# A minibinder against a DUF1488 domain-containing protein

The target was a DUF1488 domain-containing protein from the Sinorhizobium/Ensifer group.

Target sequence: MTKKLDWIVSAAVRYHGVTFSVPRPGRHDEILRPLYQLNAAAAVNGEEGFLTRTGHFLDRREAKRLAVEAGQFRKSARPETDELYTEDLW

Starting binder sequence: DNSSSEPKRAIIELKRGGEVVAIIEFELEGDVLFTKITDVETGLTVYFDKKLSEEKLKKARKALDDEAFSKKTIDVDDKEDPLLIALKIAIFLQ

Predicted starting complex, target first:
Amino acid sequence: MTKKLDWIVSAAVRYHGVTFSVPRPGRHDEILRPLYQLNAAAAVNGEEGFLTRTGHFLDRREAKRLAVEAGQFRKSARPETDELYTEDLW
Amino acid sequence: DNSSSEPKRAIIELKRGGEVVAIIEFELEGDVLFTKITDVETGLTVYFDKKLSEEKLKKARKALDDEAFSKKTIDVDDKEDPLLIALKIAIFLQ
Repeated sequence: MTKKLDWIVSAAVRYHGVTFSVPRPGRHDEILRPLYQLNAAAAVNGEEGFLTRTGHFLDRREAKRLAVEAGQFRKSARPETDELYTEDLW
Repeated sequence: DNSSSEPKRAIIELKRGGEVVAIIEFELEGDVLFTKITDVETGLTVYFDKKLSEEKLKKARKALDDEAFSKKTIDVDDKEDPLLIALKIAIFLQ
């Protein structure tokens, strides 16, 4: 089995099998604000994560591992954690 | 052709006053229908998929084979959020 190239392409929110996103350099609040007007429950209870080039939704921990493996993680002033944030990418 | 084929796709553009305000994209892969809706002004994108029943799969295959459906424009003139209009249309067509 050969590895497929994958990487983080955008911030995303997932709620009941529906994924909401904005293009980079968009951040999660740019999703959540209009989402609240559309469906408040999705904005309040949705899972914040990321979309990959191949169309997969990853939570922040899965996304952190991928971003590091793909060379996308940038050092920041944030304490080191196992969760990815858009500040770590753009 | 028969063994390896491209997923069938369709694009619907929603226009208001001559400007595209939302884009609905369907992609059928096997028995799973992928739907992507983009609000053109904000860039907010909604993506979801659904495994279709055999009855709906037959309908979807026929609709996606229709040349007129594969690229279509719908004019809208109400003031509702373009994403909401697009979602209603996408659900209705399924």

All structures and effects on binding here were computed from a model of the interface, not measured.

## The binder's fourth strand and second helix

With L to I at position 44, in the binder's fourth strand, predicted binding dropped. L44 had rested against target helix residues I31 and P34, whereas the variant could not be placed reliably. Isoleucine branches closer to the backbone, and that shape may have fitted less well in this background. The starting design remained the parent.

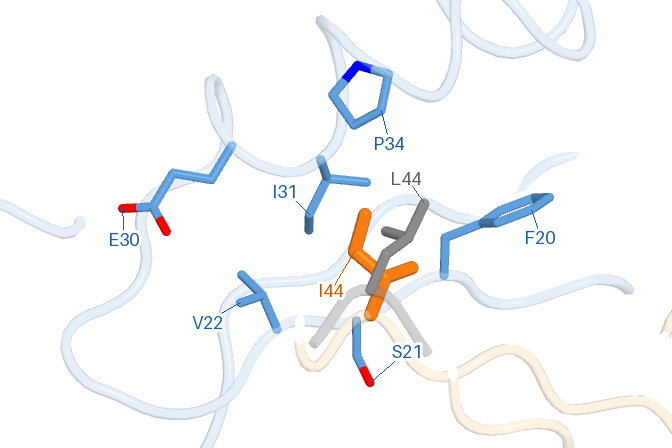
L to I at position 44 is shown near target F20, I31 and P34, with the old side chain gray, the new one orange and target residues blue. Only one of the repeated predictions is pictured each time, with dashes for its possible hydrogen bonds; some don't hold up in repeat predictions, and the text doesn't count them.

When the binder carried V to L at position 46 and L to E at position 84, its affinity was expected to fall steeply. Strand residue V46 had touched target F20, and L84, in the second helix, target L38. No dependable binding mode emerged. Extra bulk beside F20 or a carboxylate beside L38 could have been responsible.

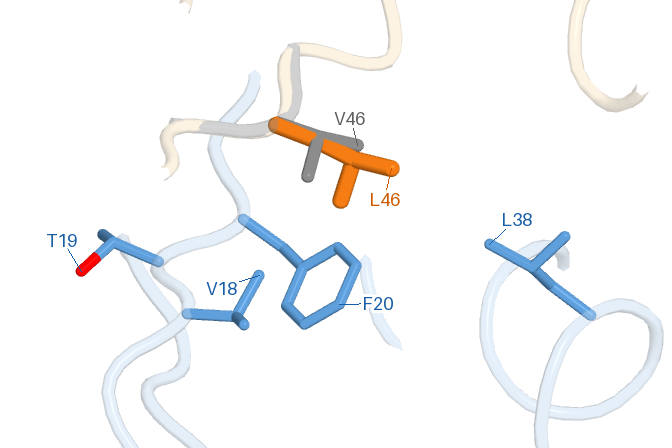
V to L at position 46 is overlaid on the parent's pose, near target V18, F20 and L38.

After L to Y at position 84 and L to H at position 87, modelled binding moved sharply downward. Both binder leucines had leaned on target L38, and the variant's placement was uncertain. Two more polar rings probably suited that aliphatic contact poorly, though their effects could not be separated.

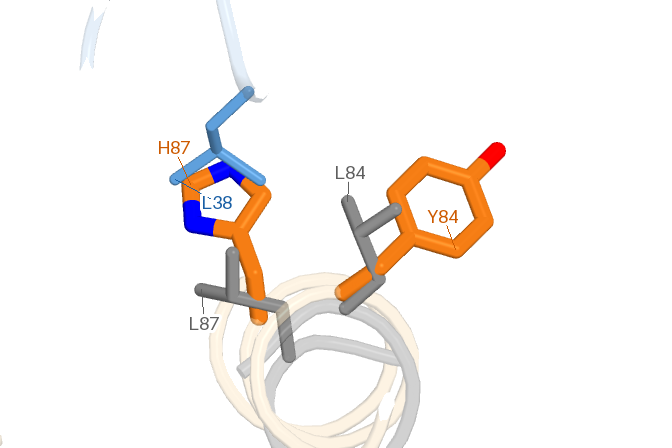
L to Y at position 84 and L to H at position 87 are shown with target L38.

For D to N at position 81 with L to K at position 84, predicted binding was stronger than the parent's, and both substitutions were carried forward. Binder loop residue 81 made no lasting target contact in either form, while K84 still lay against target L38, presumably through its methylene groups. Both changes made the binder less negative, but the contacts did not explain the gain.

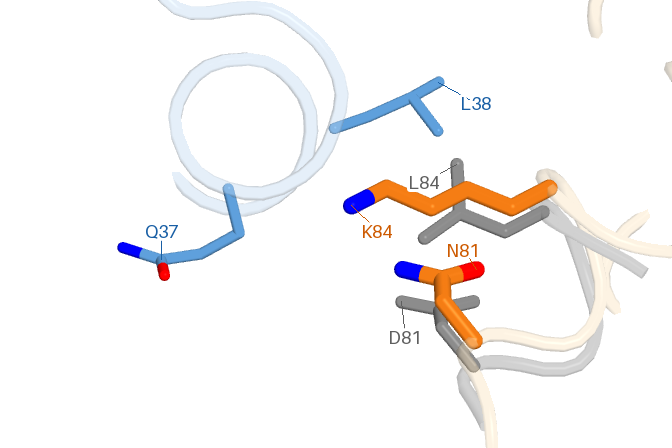
L to K at position 84 and D to N at position 81 are shown with target Q37 and L38.

## Along the strand pairing

Y to F at position 47 was predicted to be a neutral change. The backbone hydrogen bond to target T19 survived, while the tyrosine's packing against target T19 and L51 disappeared. That suggested the main chain mattered more here than the side chain. The parent kept Y47.

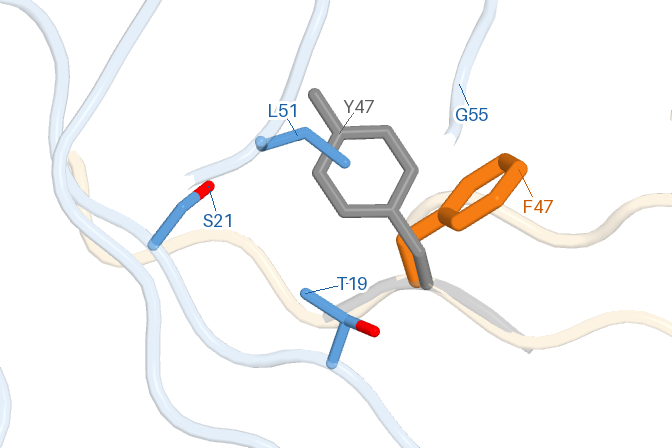
Y to F at position 47 is shown near target T19, S21 and L51.

A to-and-fro of size was tested next with L to A at position 44, which was computed to reduce affinity greatly. The leucine had covered target I31 and P34, and with alanine the model found no convincing complex. A lone methyl group was probably too small for that nonpolar surface.

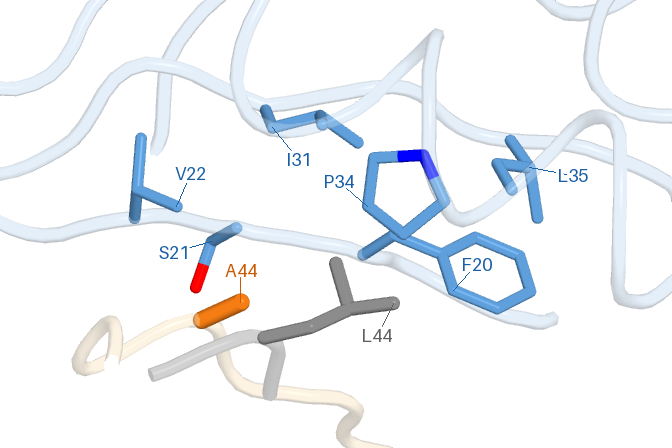
L to A at position 44 is shown near target F20, I31 and P34.

Given Y to K at position 47 and K to F at position 84, predicted binding stayed level, and neither was retained. K47 kept only the backbone bond to target T19. F84 spread across target P34, Q37 and L38, and binder L44 reached target V22, but binder L83 lost target L38. Gains and losses may have cancelled, or each may have mattered little.

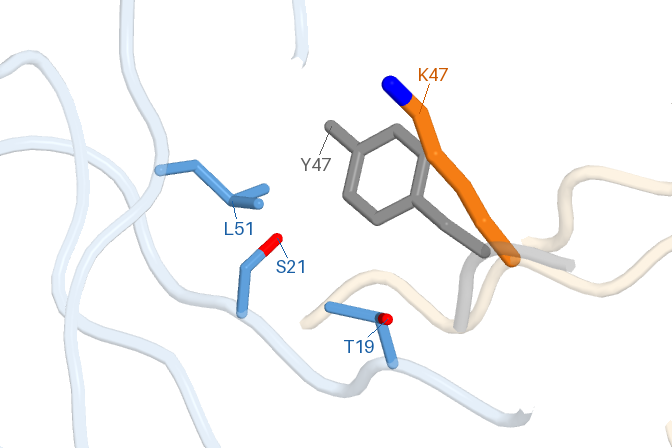
Y to K at position 47 is shown near target T19, S21 and L51.

With T to V at position 45 and Y to F at position 47, affinity was expected to hold steady, so the parent stood. The backbone bonds to target S21 and T19 both persisted, and F47 again lacked the tyrosine's packing. Valine is nearly the same shape as threonine, which may be why the strand tolerated it.

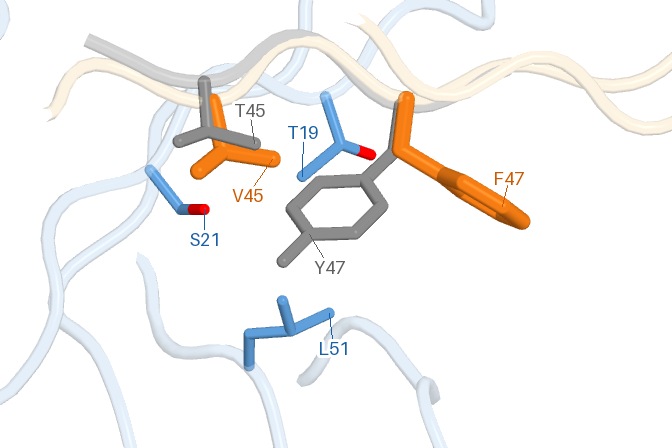
T to V at position 45 and Y to F at position 47 are shown with target T19, S21 and L51.

After T to I at position 45, modelled binding moved upward, and this variant became the parent. I45 preserved the backbone bond to target S21 and reached target P23, while binder T42 gained contact with target P34. Isoleucine keeps the beta branching that suits a strand, and its longer nonpolar reach plausibly helped.

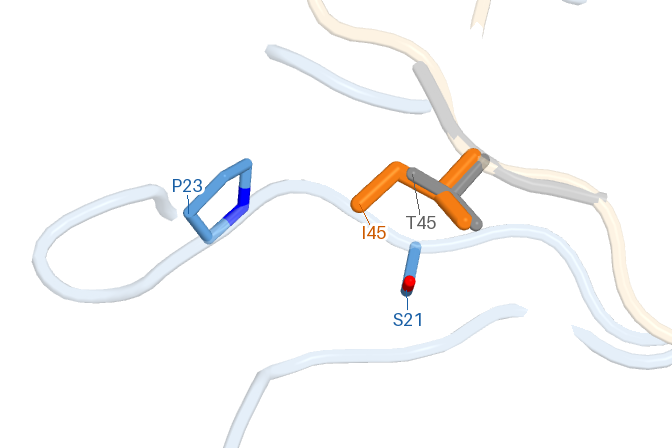
T to I at position 45 is shown with target S21 and P23.

## Both faces of the fourth strand

Predicted binding for L to E at position 44 with F to L at position 48 was far weaker than the parent's. Binder L44 had by now been touching target F20, I31 and P34, and binder F48 target V18. The variant had no trustworthy placement. I suspected the charge on that hydrophobic patch, although the pair did not isolate it.

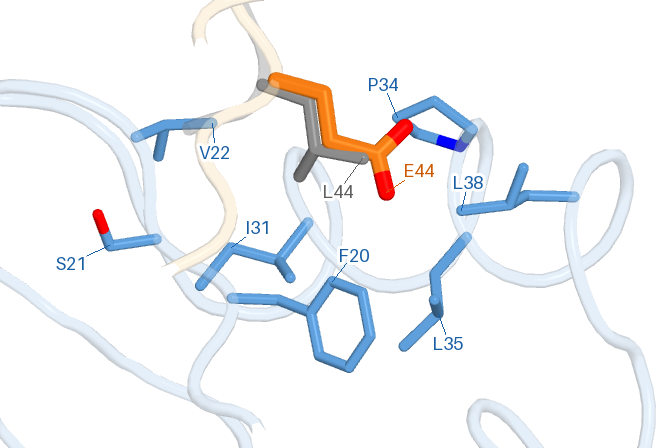
L to E at position 44 is overlaid on the parent's pose, near target F20, I31 and P34.

L to I at position 44 with Y to Q at position 47 gave a better predicted binder, and both were carried forward. The contacts offered no explanation: I44 held only target P34, and Q47 kept the backbone bond to target T19 while losing target L51. The same isoleucine had fared worse in the starting design, so its effect may have depended on Q47 or the intervening substitutions.

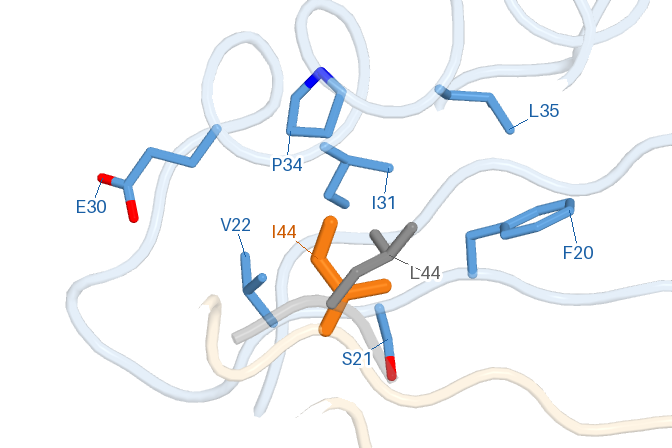
L to I at position 44 is shown near target F20, V22, I31 and P34.

Q to M at position 47 with F to L at position 48 was computed to be neutral for affinity and was not kept. M47 maintained the backbone bond to target T19, L48 still met target V18, and binder I44 picked up target F20. An aromatic ring at position 48 thus appeared dispensable.

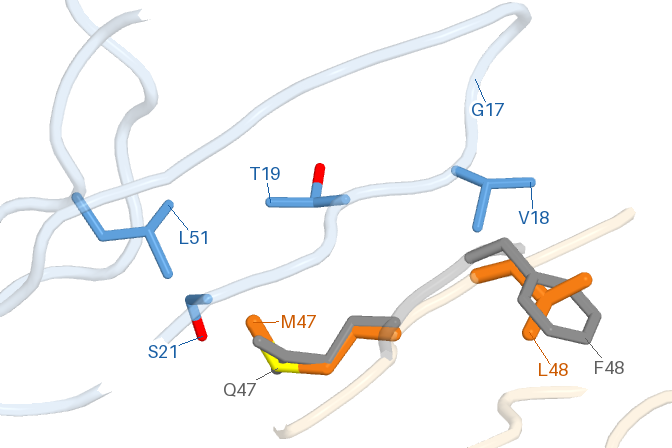
Q to M at position 47 and F to L at position 48 are shown with target V18, T19 and L51.

Given I to K at position 45 and V to N at position 46, predicted binding dropped steeply. The parent's I45 had hydrogen-bonded to target S21 and its V46 had sat against target F20, but the variant could not be positioned with confidence. Losing two beta-branched residues may have weakened the strand, and an amide would be a poor partner for the phenyl ring.

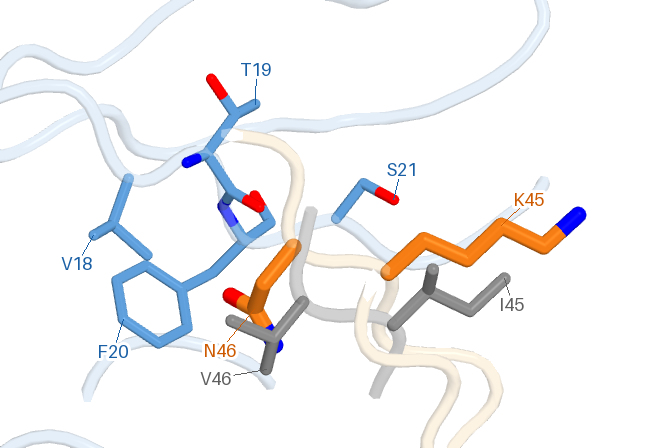
I to K at position 45 and V to N at position 46 are shown with target T19, F20 and S21.

When the binder carried I to A at position 45 and F to M at position 48, its affinity was expected to fall. The backbone bond to target S21 and the contact with target V18 both remained, leaving the loss unexplained. Alanine's lower strand propensity or methionine's flexibility might have contributed.

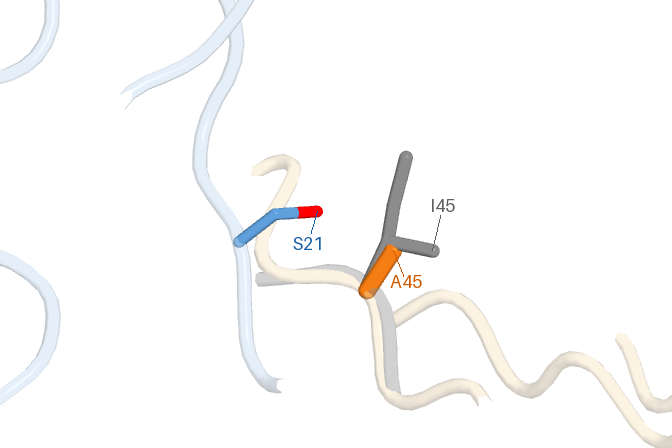
I to A at position 45 is shown with target S21.

After I to V at position 45, modelled binding moved neither up nor down, and I45 stayed. Both residues made the backbone bond to target S21. In this parent the isoleucine no longer steadily touched target P23, so the shorter valine apparently had little to lose.

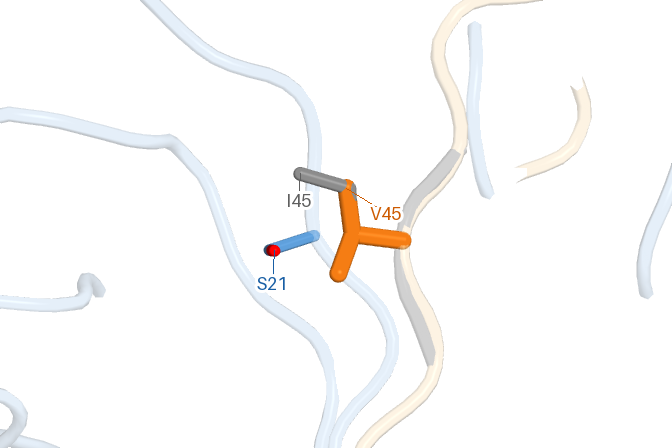
I to V at position 45 is shown with target S21.

For G to I at position 43 with I to K at position 44, predicted binding was much weaker than the parent's. Binder G43 had only grazed target S21, V22 and P23, and binder I44 had rested on target P34. No reliable complex emerged. A bulky residue might not tolerate the glycine's backbone geometry, and lysine brought charge to a nonpolar site; either could have been enough.

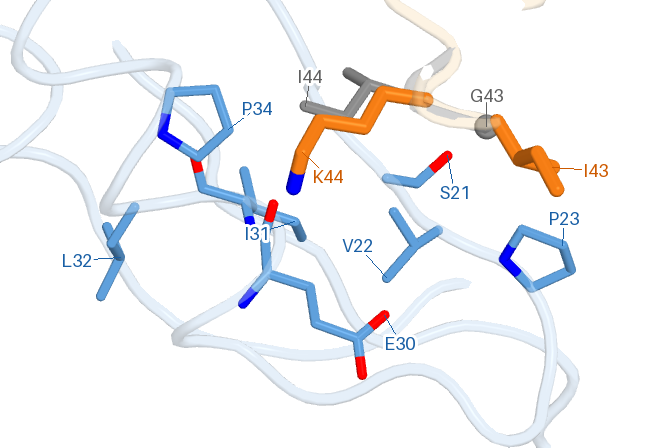
G to I at position 43 and I to K at position 44 are overlaid on the parent's pose, near target P23, I31 and P34.

## Beyond the contact surface

V to I at position 76 with I to A at position 91 was predicted to make a better binder, which became the parent. Neither position, in a binder loop and the second helix respectively, consistently touched the target before or after. Any benefit was presumably indirect, perhaps through the binder's own packing, and could not be assigned to either substitution.

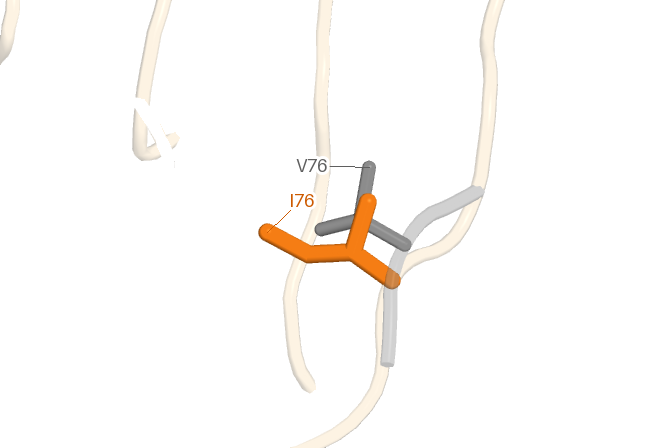
V to I at position 76 is shown, with no target residue near enough to draw.

K to R at position 36 with K to G at position 71 was computed to leave affinity about the same, and the parent was retained. These residues, in the binder's third and fifth strands, made no persistent target contact in either form, consistent with the lack of effect.

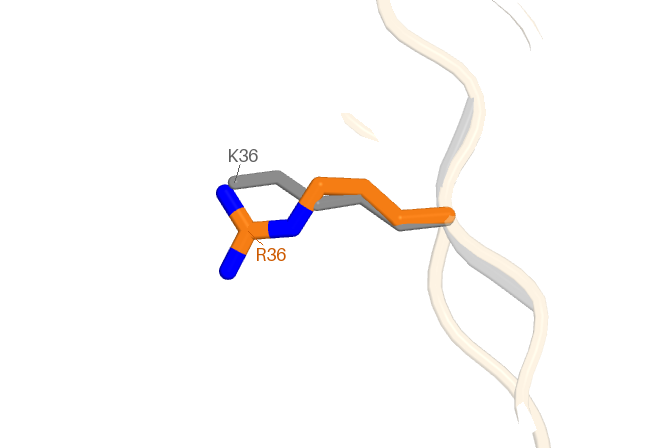
K to R at position 36 is shown, with no target residue near enough to draw.

## The interface as a whole

The best design differed from the start by I44, I45, Q47, I76, N81, K84 and A91. It was predicted to bind far better, with a confidently modelled interface.

Its sequence: DNSSSEPKRAIIELKRGGEVVAIIEFELEGDVLFTKITDVETGIIVQFDKKLSEEKLKKARKALDDEAFSKKTIDIDDKENPLKIALKIAAFLQ

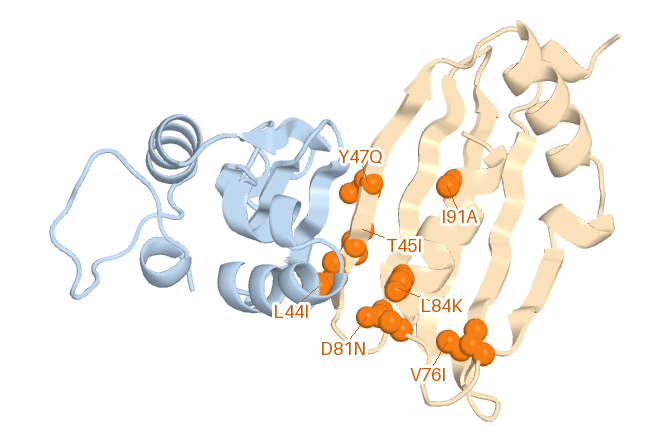
The whole final complex is shown with the target pale blue, the binder pale orange and side chains that differ from the start as orange spheres.

The predictions favored a binder strand paired with the target's, through backbone bonds from binder positions 45 and 47 to target S21 and T19. Position 45 did well with a beta-branched residue, especially isoleucine, which valine matched in a later parent. Position 47 accepted aromatic, aliphatic, polar and positively charged side chains.

The alternating binder positions favored hydrophobic residues: leucine or, depending on background, isoleucine at 44 against target F20, I31 and P34; valine at 46 against target F20; and phenylalanine or leucine at 48 against target V18. Binder T42 also touched target P34, while binder L83, K84 and L87 gathered around target L38, with position 84 also accepting phenylalanine.

The clearest thing to avoid was alanine at position 44. Charge at 44, leucine or asparagine at 46, bulk at 43, glutamate at 84, and polar rings at 84 and 87 also accompanied large predicted losses, though only in paired substitutions.